# Refining an antibody Fv against a helix-turn-helix regulator

The target was a helix-turn-helix transcriptional regulator from Azospirillaceae, possibly a single domain of the full protein. Its site spanned two helices and the short loop between them.

Target sequence: MTVTLTFREAECLRLLAEGEGVKHIAFELGIKPKSVDAYLLRARRKLGAKTSTHAVAVAMSMGLLKP

Starting Fv: VH: QVQLVQSGAEVKKPGASVKVSCKASGYTFTQHIMHWVRQAPGQRPEWMGWIDPDDGETKYSQKFQDRVNLTRDTSASTVFMELINLRFEDTAIYYCIRHDTRAPWGQGTLVTVSS VL: EIVLTQSPLSLPVTLGQPASISCRSSQDLDSLDGPPQLNWFQQRPGQSPRRLIYKVSNRASGVPDRFSGSGSGTDFTLRISRVEAEDIGVYYCMQGYDYDFTFGQGTRLEIK

All structures and outcomes here were computed, not measured. Heavy- and light-chain residues carry the prefixes H: and L:, and target residues have none. Numbering is sequential along each chain and follows no antibody scheme.

At the start, the heavy chain met the loop at G30 and K32, while the light chain lay along the preceding helix at H24, F27 and E28. Each step was compared with the working design, the best one found up to then.

## Step 1: H:I33L, H:R102E and L:Q37E

H:I33L, H:R102E and L:Q37E together came out ahead in the prediction. In CDR-H1, H:L33 kept the hydrogen bond to G30, which joined two backbones and needed no particular side chain. L:E37 in CDR-L1 rested on F27 as the glutamine had, and H:102 in CDR-H3 made no lasting contact in either form. Elsewhere, H:W50 began to pack on K32.

The added negative charge may have suited this lysine-rich site, though no single mutation could be credited. All three entered the working design.

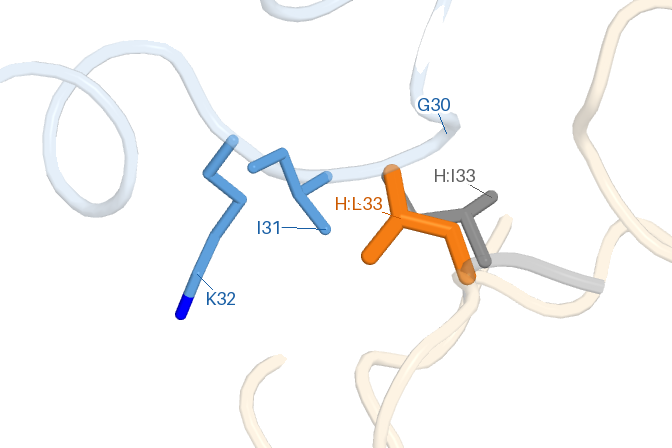
H:I33L beside G30, I31 and K32, with the old side chain in gray, the new one in orange and target residues in blue. Each close-up shows one of several predicted models, with close polar atoms joined by dashes; the text follows the consensus of the predictions, so the two can differ.

## Step 2: H:Q31E and L:P35V

The pair H:Q31E and L:P35V was inferior by the score. H:E31 in CDR-H1 kept its backbone hydrogen bond to R8 and added packing and a salt bridge there. L:V35 in CDR-L1 still touched H24 and gained a backbone hydrogen bond to it, while H:T101 settled against E28.

These gains did not explain the result, although losing proline's rigidity may have carried a cost. Neither mutation was kept.

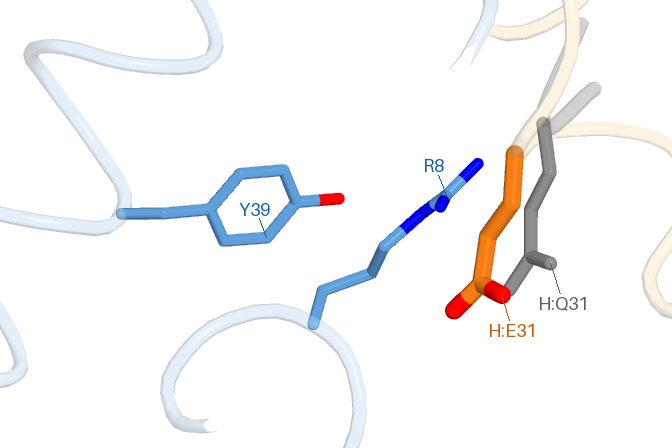
H:Q31E with target residues R8 and Y39.

## Step 3: L:G34H, L:P36E and L:G96V

Combining L:G34H, L:P36E and L:G96V was predicted to weaken binding. The backbone of L:G34 had hydrogen-bonded to H24, L:P36 had made no stable contact, and L:G96 in CDR-L3 had grazed F27. The variant could not be placed reliably, so its contacts were unknown. Replacing both a glycine and a proline might have reshaped CDR-L1. The working design stood.

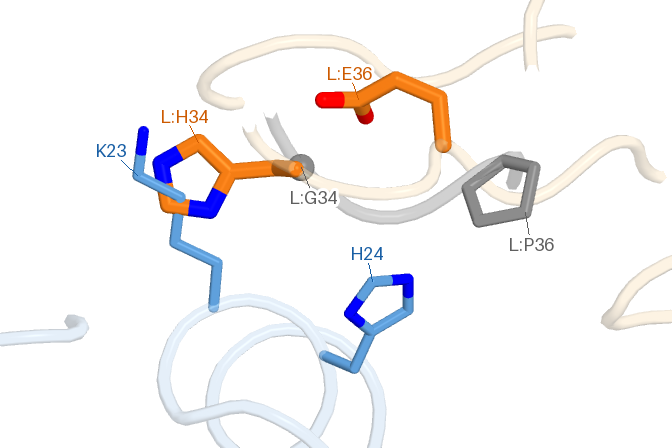
L:G34H and L:P36E near K23 and H24, overlaid on the earlier design's pose.

## Step 4: L:G34L and L:K55Y

With L:G34L and L:K55Y, the Fv came out behind in the prediction and had no dependable pose. L:K55 in CDR-L2 had formed salt bridges with E20 and E28, which a neutral tyrosine could not supply. Leucine also put bulk where L:G34 had approached H24. Either could have been responsible, and both were dropped.

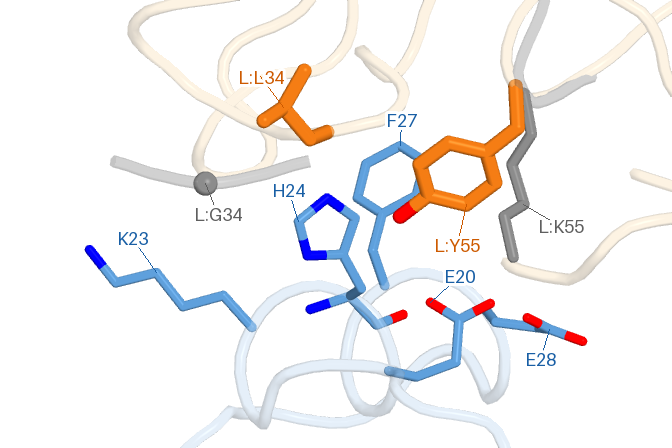
L:K55Y and L:G34L superimposed on the earlier pose, with E20, K23, H24, F27 and E28.

## Step 5: H:Q31H, H:H99L and L:K55R

The variant carrying H:Q31H, H:H99L and L:K55R was inferior by the score and was set aside. Its placement was uncertain. H:H99 in CDR-H3 had packed on F27 and G30 while hydrogen-bonding to the F27 backbone, a bond that leucine's side chain cannot make. That was a plausible cause, since arginine preserved the charge facing E20 and E28, and H:Q31 had bonded to R8 through its backbone.

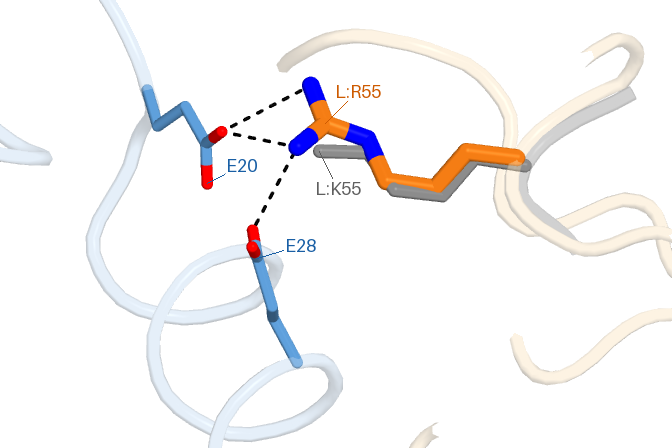
L:K55R with E20 and E28.

## Step 6: H:L33W, L:G34D and L:E37S

H:L33W, L:G34D and L:E37S left the design far behind in the prediction, without a trustworthy pose. Tryptophan may have crowded the backbone pairing between H:L33 and G30. Serine offered less surface to F27 than L:E37 had, and aspartate replaced the glycine bonded to H24. None was retained.

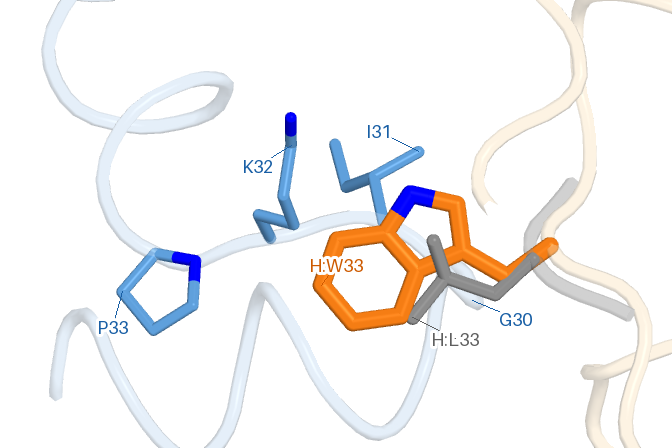
H:L33W laid onto the earlier pose beside G30, I31, K32 and P33.

## Step 7: L:D100I

L:D100I alone was predicted to strengthen binding. Neither residue at this CDR-L3 position touched the target consistently. Moreover, H:W50 lost its packing on K32, and L:Y99 lost its hydrogen bond to the A26 backbone. The contacts therefore gave no explanation, though an indirect effect on the loop's shape was possible. The isoleucine joined the working design.

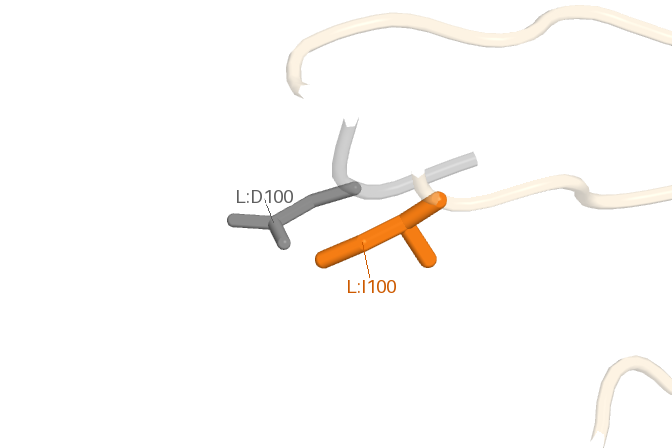
L:D100I, with no target residue near enough to be drawn.

## Step 8: L:P35A and L:G96L

Together, L:P35A and L:G96L were far inferior by the score, and the model found no convincing pose. L:P35 had lain against H24 and F27, and alanine offered less surface and less rigidity. Leucine may also have been too large where L:G96 had skimmed F27. Both were discarded.

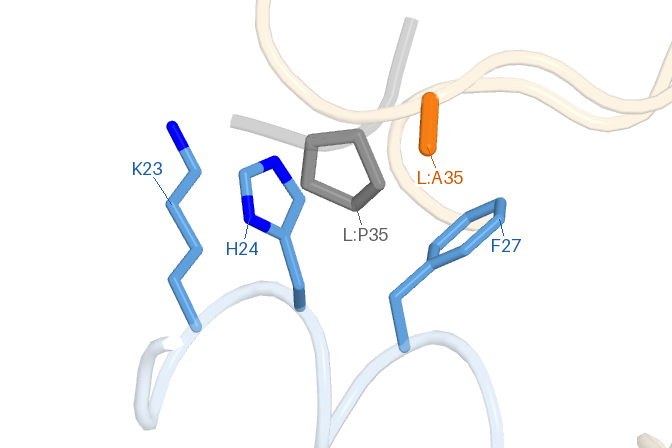
L:P35A with K23, H24 and F27.

## Step 9: L:G34N

On its own, L:G34N came out behind in the prediction. Asparagine brushed H24 just as glycine had, and the backbones of L:L32 and L:P35 gained hydrogen bonds to K23 and H24, respectively. Since the contacts showed no loss, the cost may have lain within CDR-L1, perhaps in a conformation that glycine adopts most easily. That would also fit the earlier replacements here. Glycine stayed.

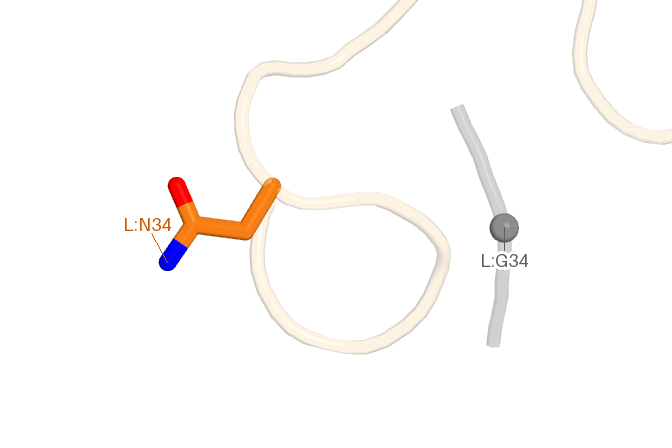
L:G34N, with the old binder laid onto the new pose and no target residue close enough to show.

## Step 10: L:G96S and L:I100T

L:G96S with L:I100T was predicted to weaken binding greatly. L:G96 had only grazed F27, L:I100 had no persistent contact, and the variant's pose was unresolved, so contacts said little. Threonine removed the isoleucine that had helped in step 7, but its effect could not be separated from the serine's. The working design was unchanged.

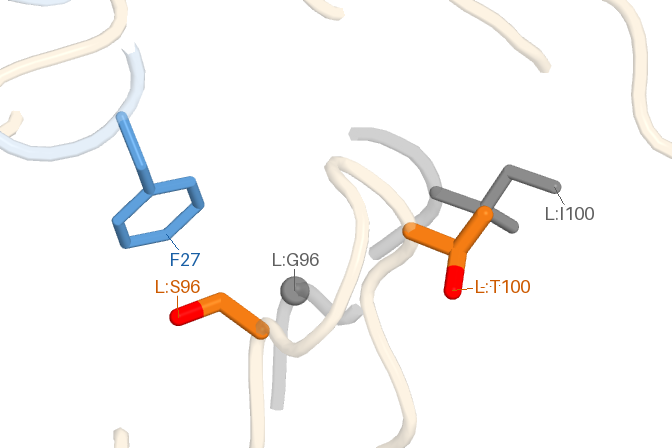
L:G96S and L:I100T, with F27.

## Step 11: L:D33G and L:Y99F

The L:D33G and L:Y99F variant was inferior by the score. In CDR-L1, L:D33 had formed a salt bridge with K23, whereas glycine made a backbone hydrogen bond to H24. In CDR-L3, L:F99 packed on A26 and F27 but lacked the hydroxyl through which tyrosine had bonded to the F27 and I31 backbones. The lost polar contacts probably outweighed the gains, and neither mutation went forward.

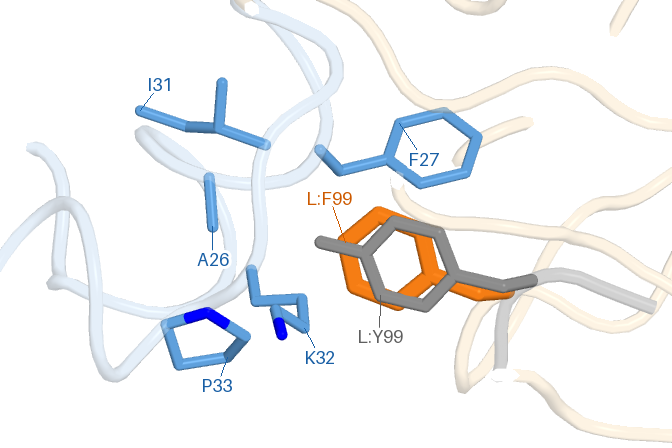
L:Y99F among A26, F27, I31, K32 and P33.

## Step 12: H:T101K and L:Y99W

H:T101K and L:Y99W proved superior by the score. L:W99 spread across K23, A26, F27 and P33. It gave up tyrosine's hydrogen bond to the F27 backbone but kept one to that of I31, as tryptophan's ring NH allows. In CDR-H3, H:K101 only just reached E28, on which threonine had packed. H:L33 also gained packing on I31, and H:W50 returned to K32.

The broader ring seemed the likelier contributor, although it was not tested alone. Both mutations were adopted.

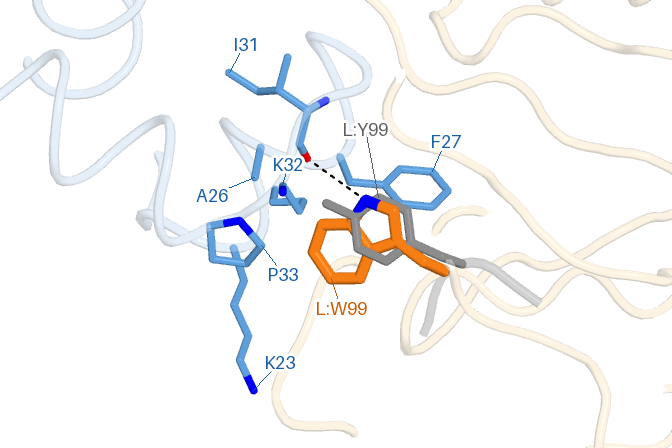
L:Y99W with K23, A26, F27, I31, K32 and P33.

## Step 13: H:D55N and H:E57L

A large weakening of binding was predicted for H:D55N with H:E57L. In CDR-H2, H:D55 had formed a salt bridge with K32, and H:E57 with both K32 and K34. Neutralizing the two acids removed partners for these lysines, which probably explained why no reliable pose emerged. The acids were kept.

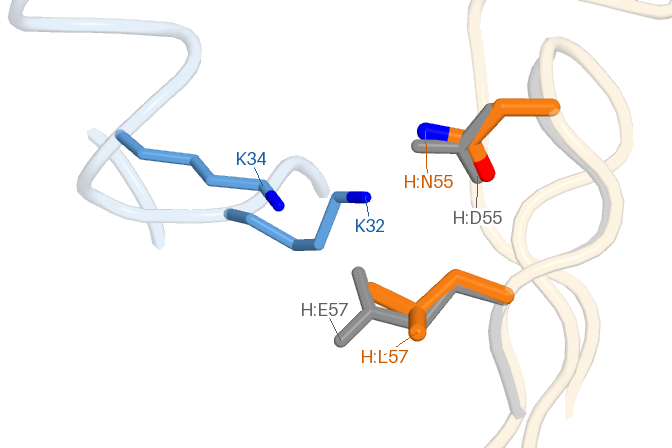
H:E57L and H:D55N near K32 and K34, overlaid on the earlier pose.

## Step 14: H:H32W and H:D55Q

The pairing of H:H32W and H:D55Q fell far behind in the prediction and could not be positioned with confidence. H:H32 in CDR-H1 had hydrogen-bonded to the L29 backbone, a geometry the larger tryptophan might not reproduce. Glutamine, like asparagine before it, lacked the charge for the H:D55 salt bridge with K32. Both mutations were rejected.

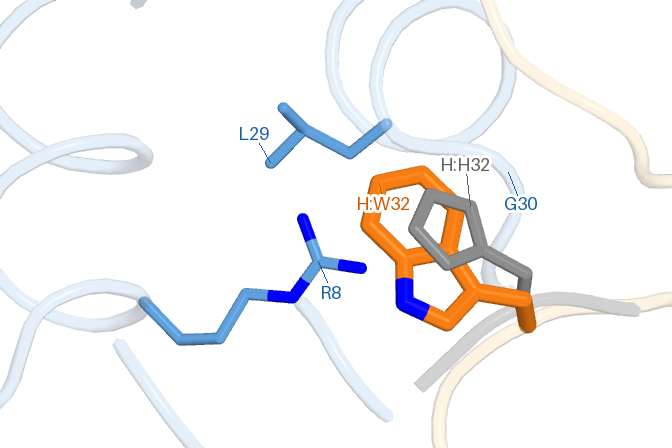
H:H32W with R8, L29 and G30.

## Step 15: H:L33F, L:E37D and L:K55R

By the score, H:L33F, L:E37D and L:K55R made a far inferior design, whose pose remained uncertain. H:L33 had bonded to G30 and packed on I31, and phenylalanine, like tryptophan, may have been too bulky there. Aspartate shortened the side chain resting on F27, while arginine changed the shape of the cation paired with E20 and E28. None was carried forward.

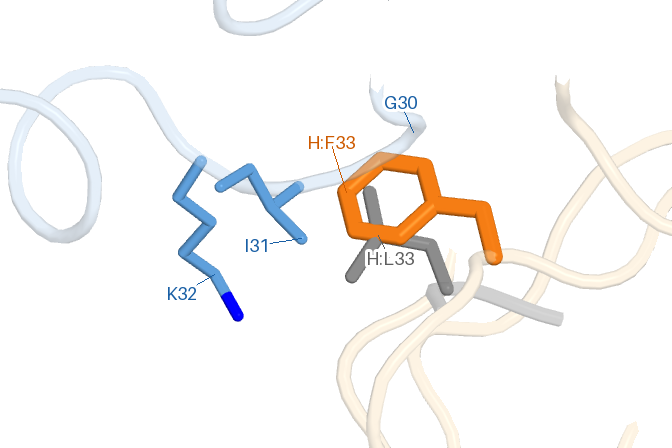
H:L33F beside G30, I31 and K32.

## Step 16: L:P36V and L:G96T

L:P36V and L:G96T came out ahead in the prediction. L:T96 packed on F27, which glycine had merely grazed, while L:V36 lost proline's faint contact with H24. H:E57 gained packing on K32 as H:W50 lost it, and the salt bridges from L:D33 to K23 and from L:K55 to E28 disappeared.

Closer packing on F27 may have compensated. Valine, leucine and serine at L:96 had all appeared in poorer variants, but always with other mutations, so no simple size rule followed. Both mutations entered the working design.

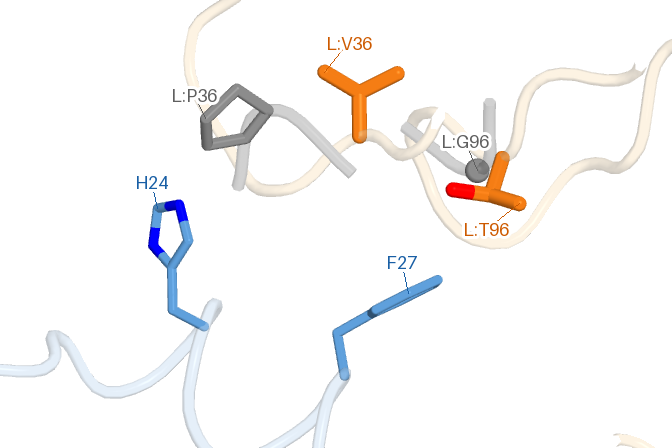
L:G96T and L:P36V with H24 and F27.

## Step 17: H:E57G, L:G34S and L:W99D

H:E57G, L:G34S and L:W99D were predicted to weaken binding sharply, and no credible pose was found. Glycine removed the acid that had paired with K32 and K34. Aspartate put a small, charged group where L:W99 had covered K23, A26, F27 and P33, and serine replaced the glycine next to H24. Any of these could have contributed, and all were discarded.

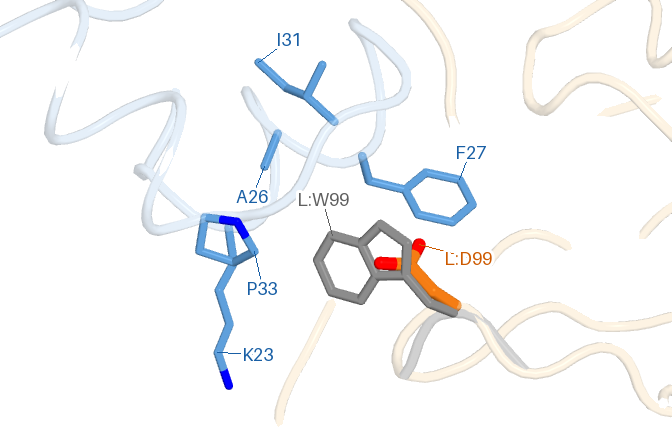
L:W99D laid onto the earlier pose among K23, A26, F27, I31 and P33.

## The resulting design

The best design overall was the one from step 16, far superior to the start by the score. It carried H:I33L, H:T101K, H:R102E, L:P36V, L:Q37E, L:G96T, L:Y99W and L:D100I. Its interface, modelled with moderate confidence, included a salt bridge between H:K101 and E28.

Final Fv: VH: QVQLVQSGAEVKKPGASVKVSCKASGYTFTQHLMHWVRQAPGQRPEWMGWIDPDDGETKYSQKFQDRVNLTRDTSASTVFMELINLRFEDTAIYYCIRHDKEAPWGQGTLVTVSS VL: EIVLTQSPLSLPVTLGQPASISCRSSQDLDSLDGPVELNWFQQRPGQSPRRLIYKVSNRASGVPDRFSGSGSGTDFTLRISRVEAEDIGVYYCMQTYDWIFTFGQGTRLEIK

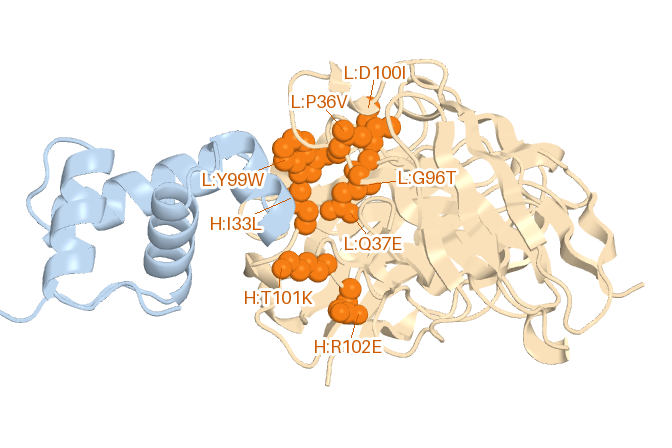
The whole final complex, with the target in pale blue, the Fv in pale orange and side chains that differ from the start as orange spheres.

## What the target wants from a binder

The predictions favored close packing around F27, supplied by H:H99, L:P35, L:E37, L:T96 and L:W99. At L:99, a broad aromatic ring able to donate a hydrogen bond fared best, and histidine at H:99 likewise combined packing with a bond to the target's backbone.

They also favored complementary charge: acids at H:52, H:55 and H:57 for K32, with H:E57 also reaching K34, and a lysine at H:101 facing E28. An aliphatic residue at H:33 suited the backbone pairing with G30. Away from direct contact, isoleucine was preferred to aspartate at L:100.

The predictions argued against neutralizing the CDR-H2 acids, placing aromatics at H:33, and replacing L:G34 or L:P35. Of these cautions, only the one for L:G34 was backed by a mutation tested alone. Extra hydrogen bonds or salt bridges did not by themselves guarantee stronger predicted binding.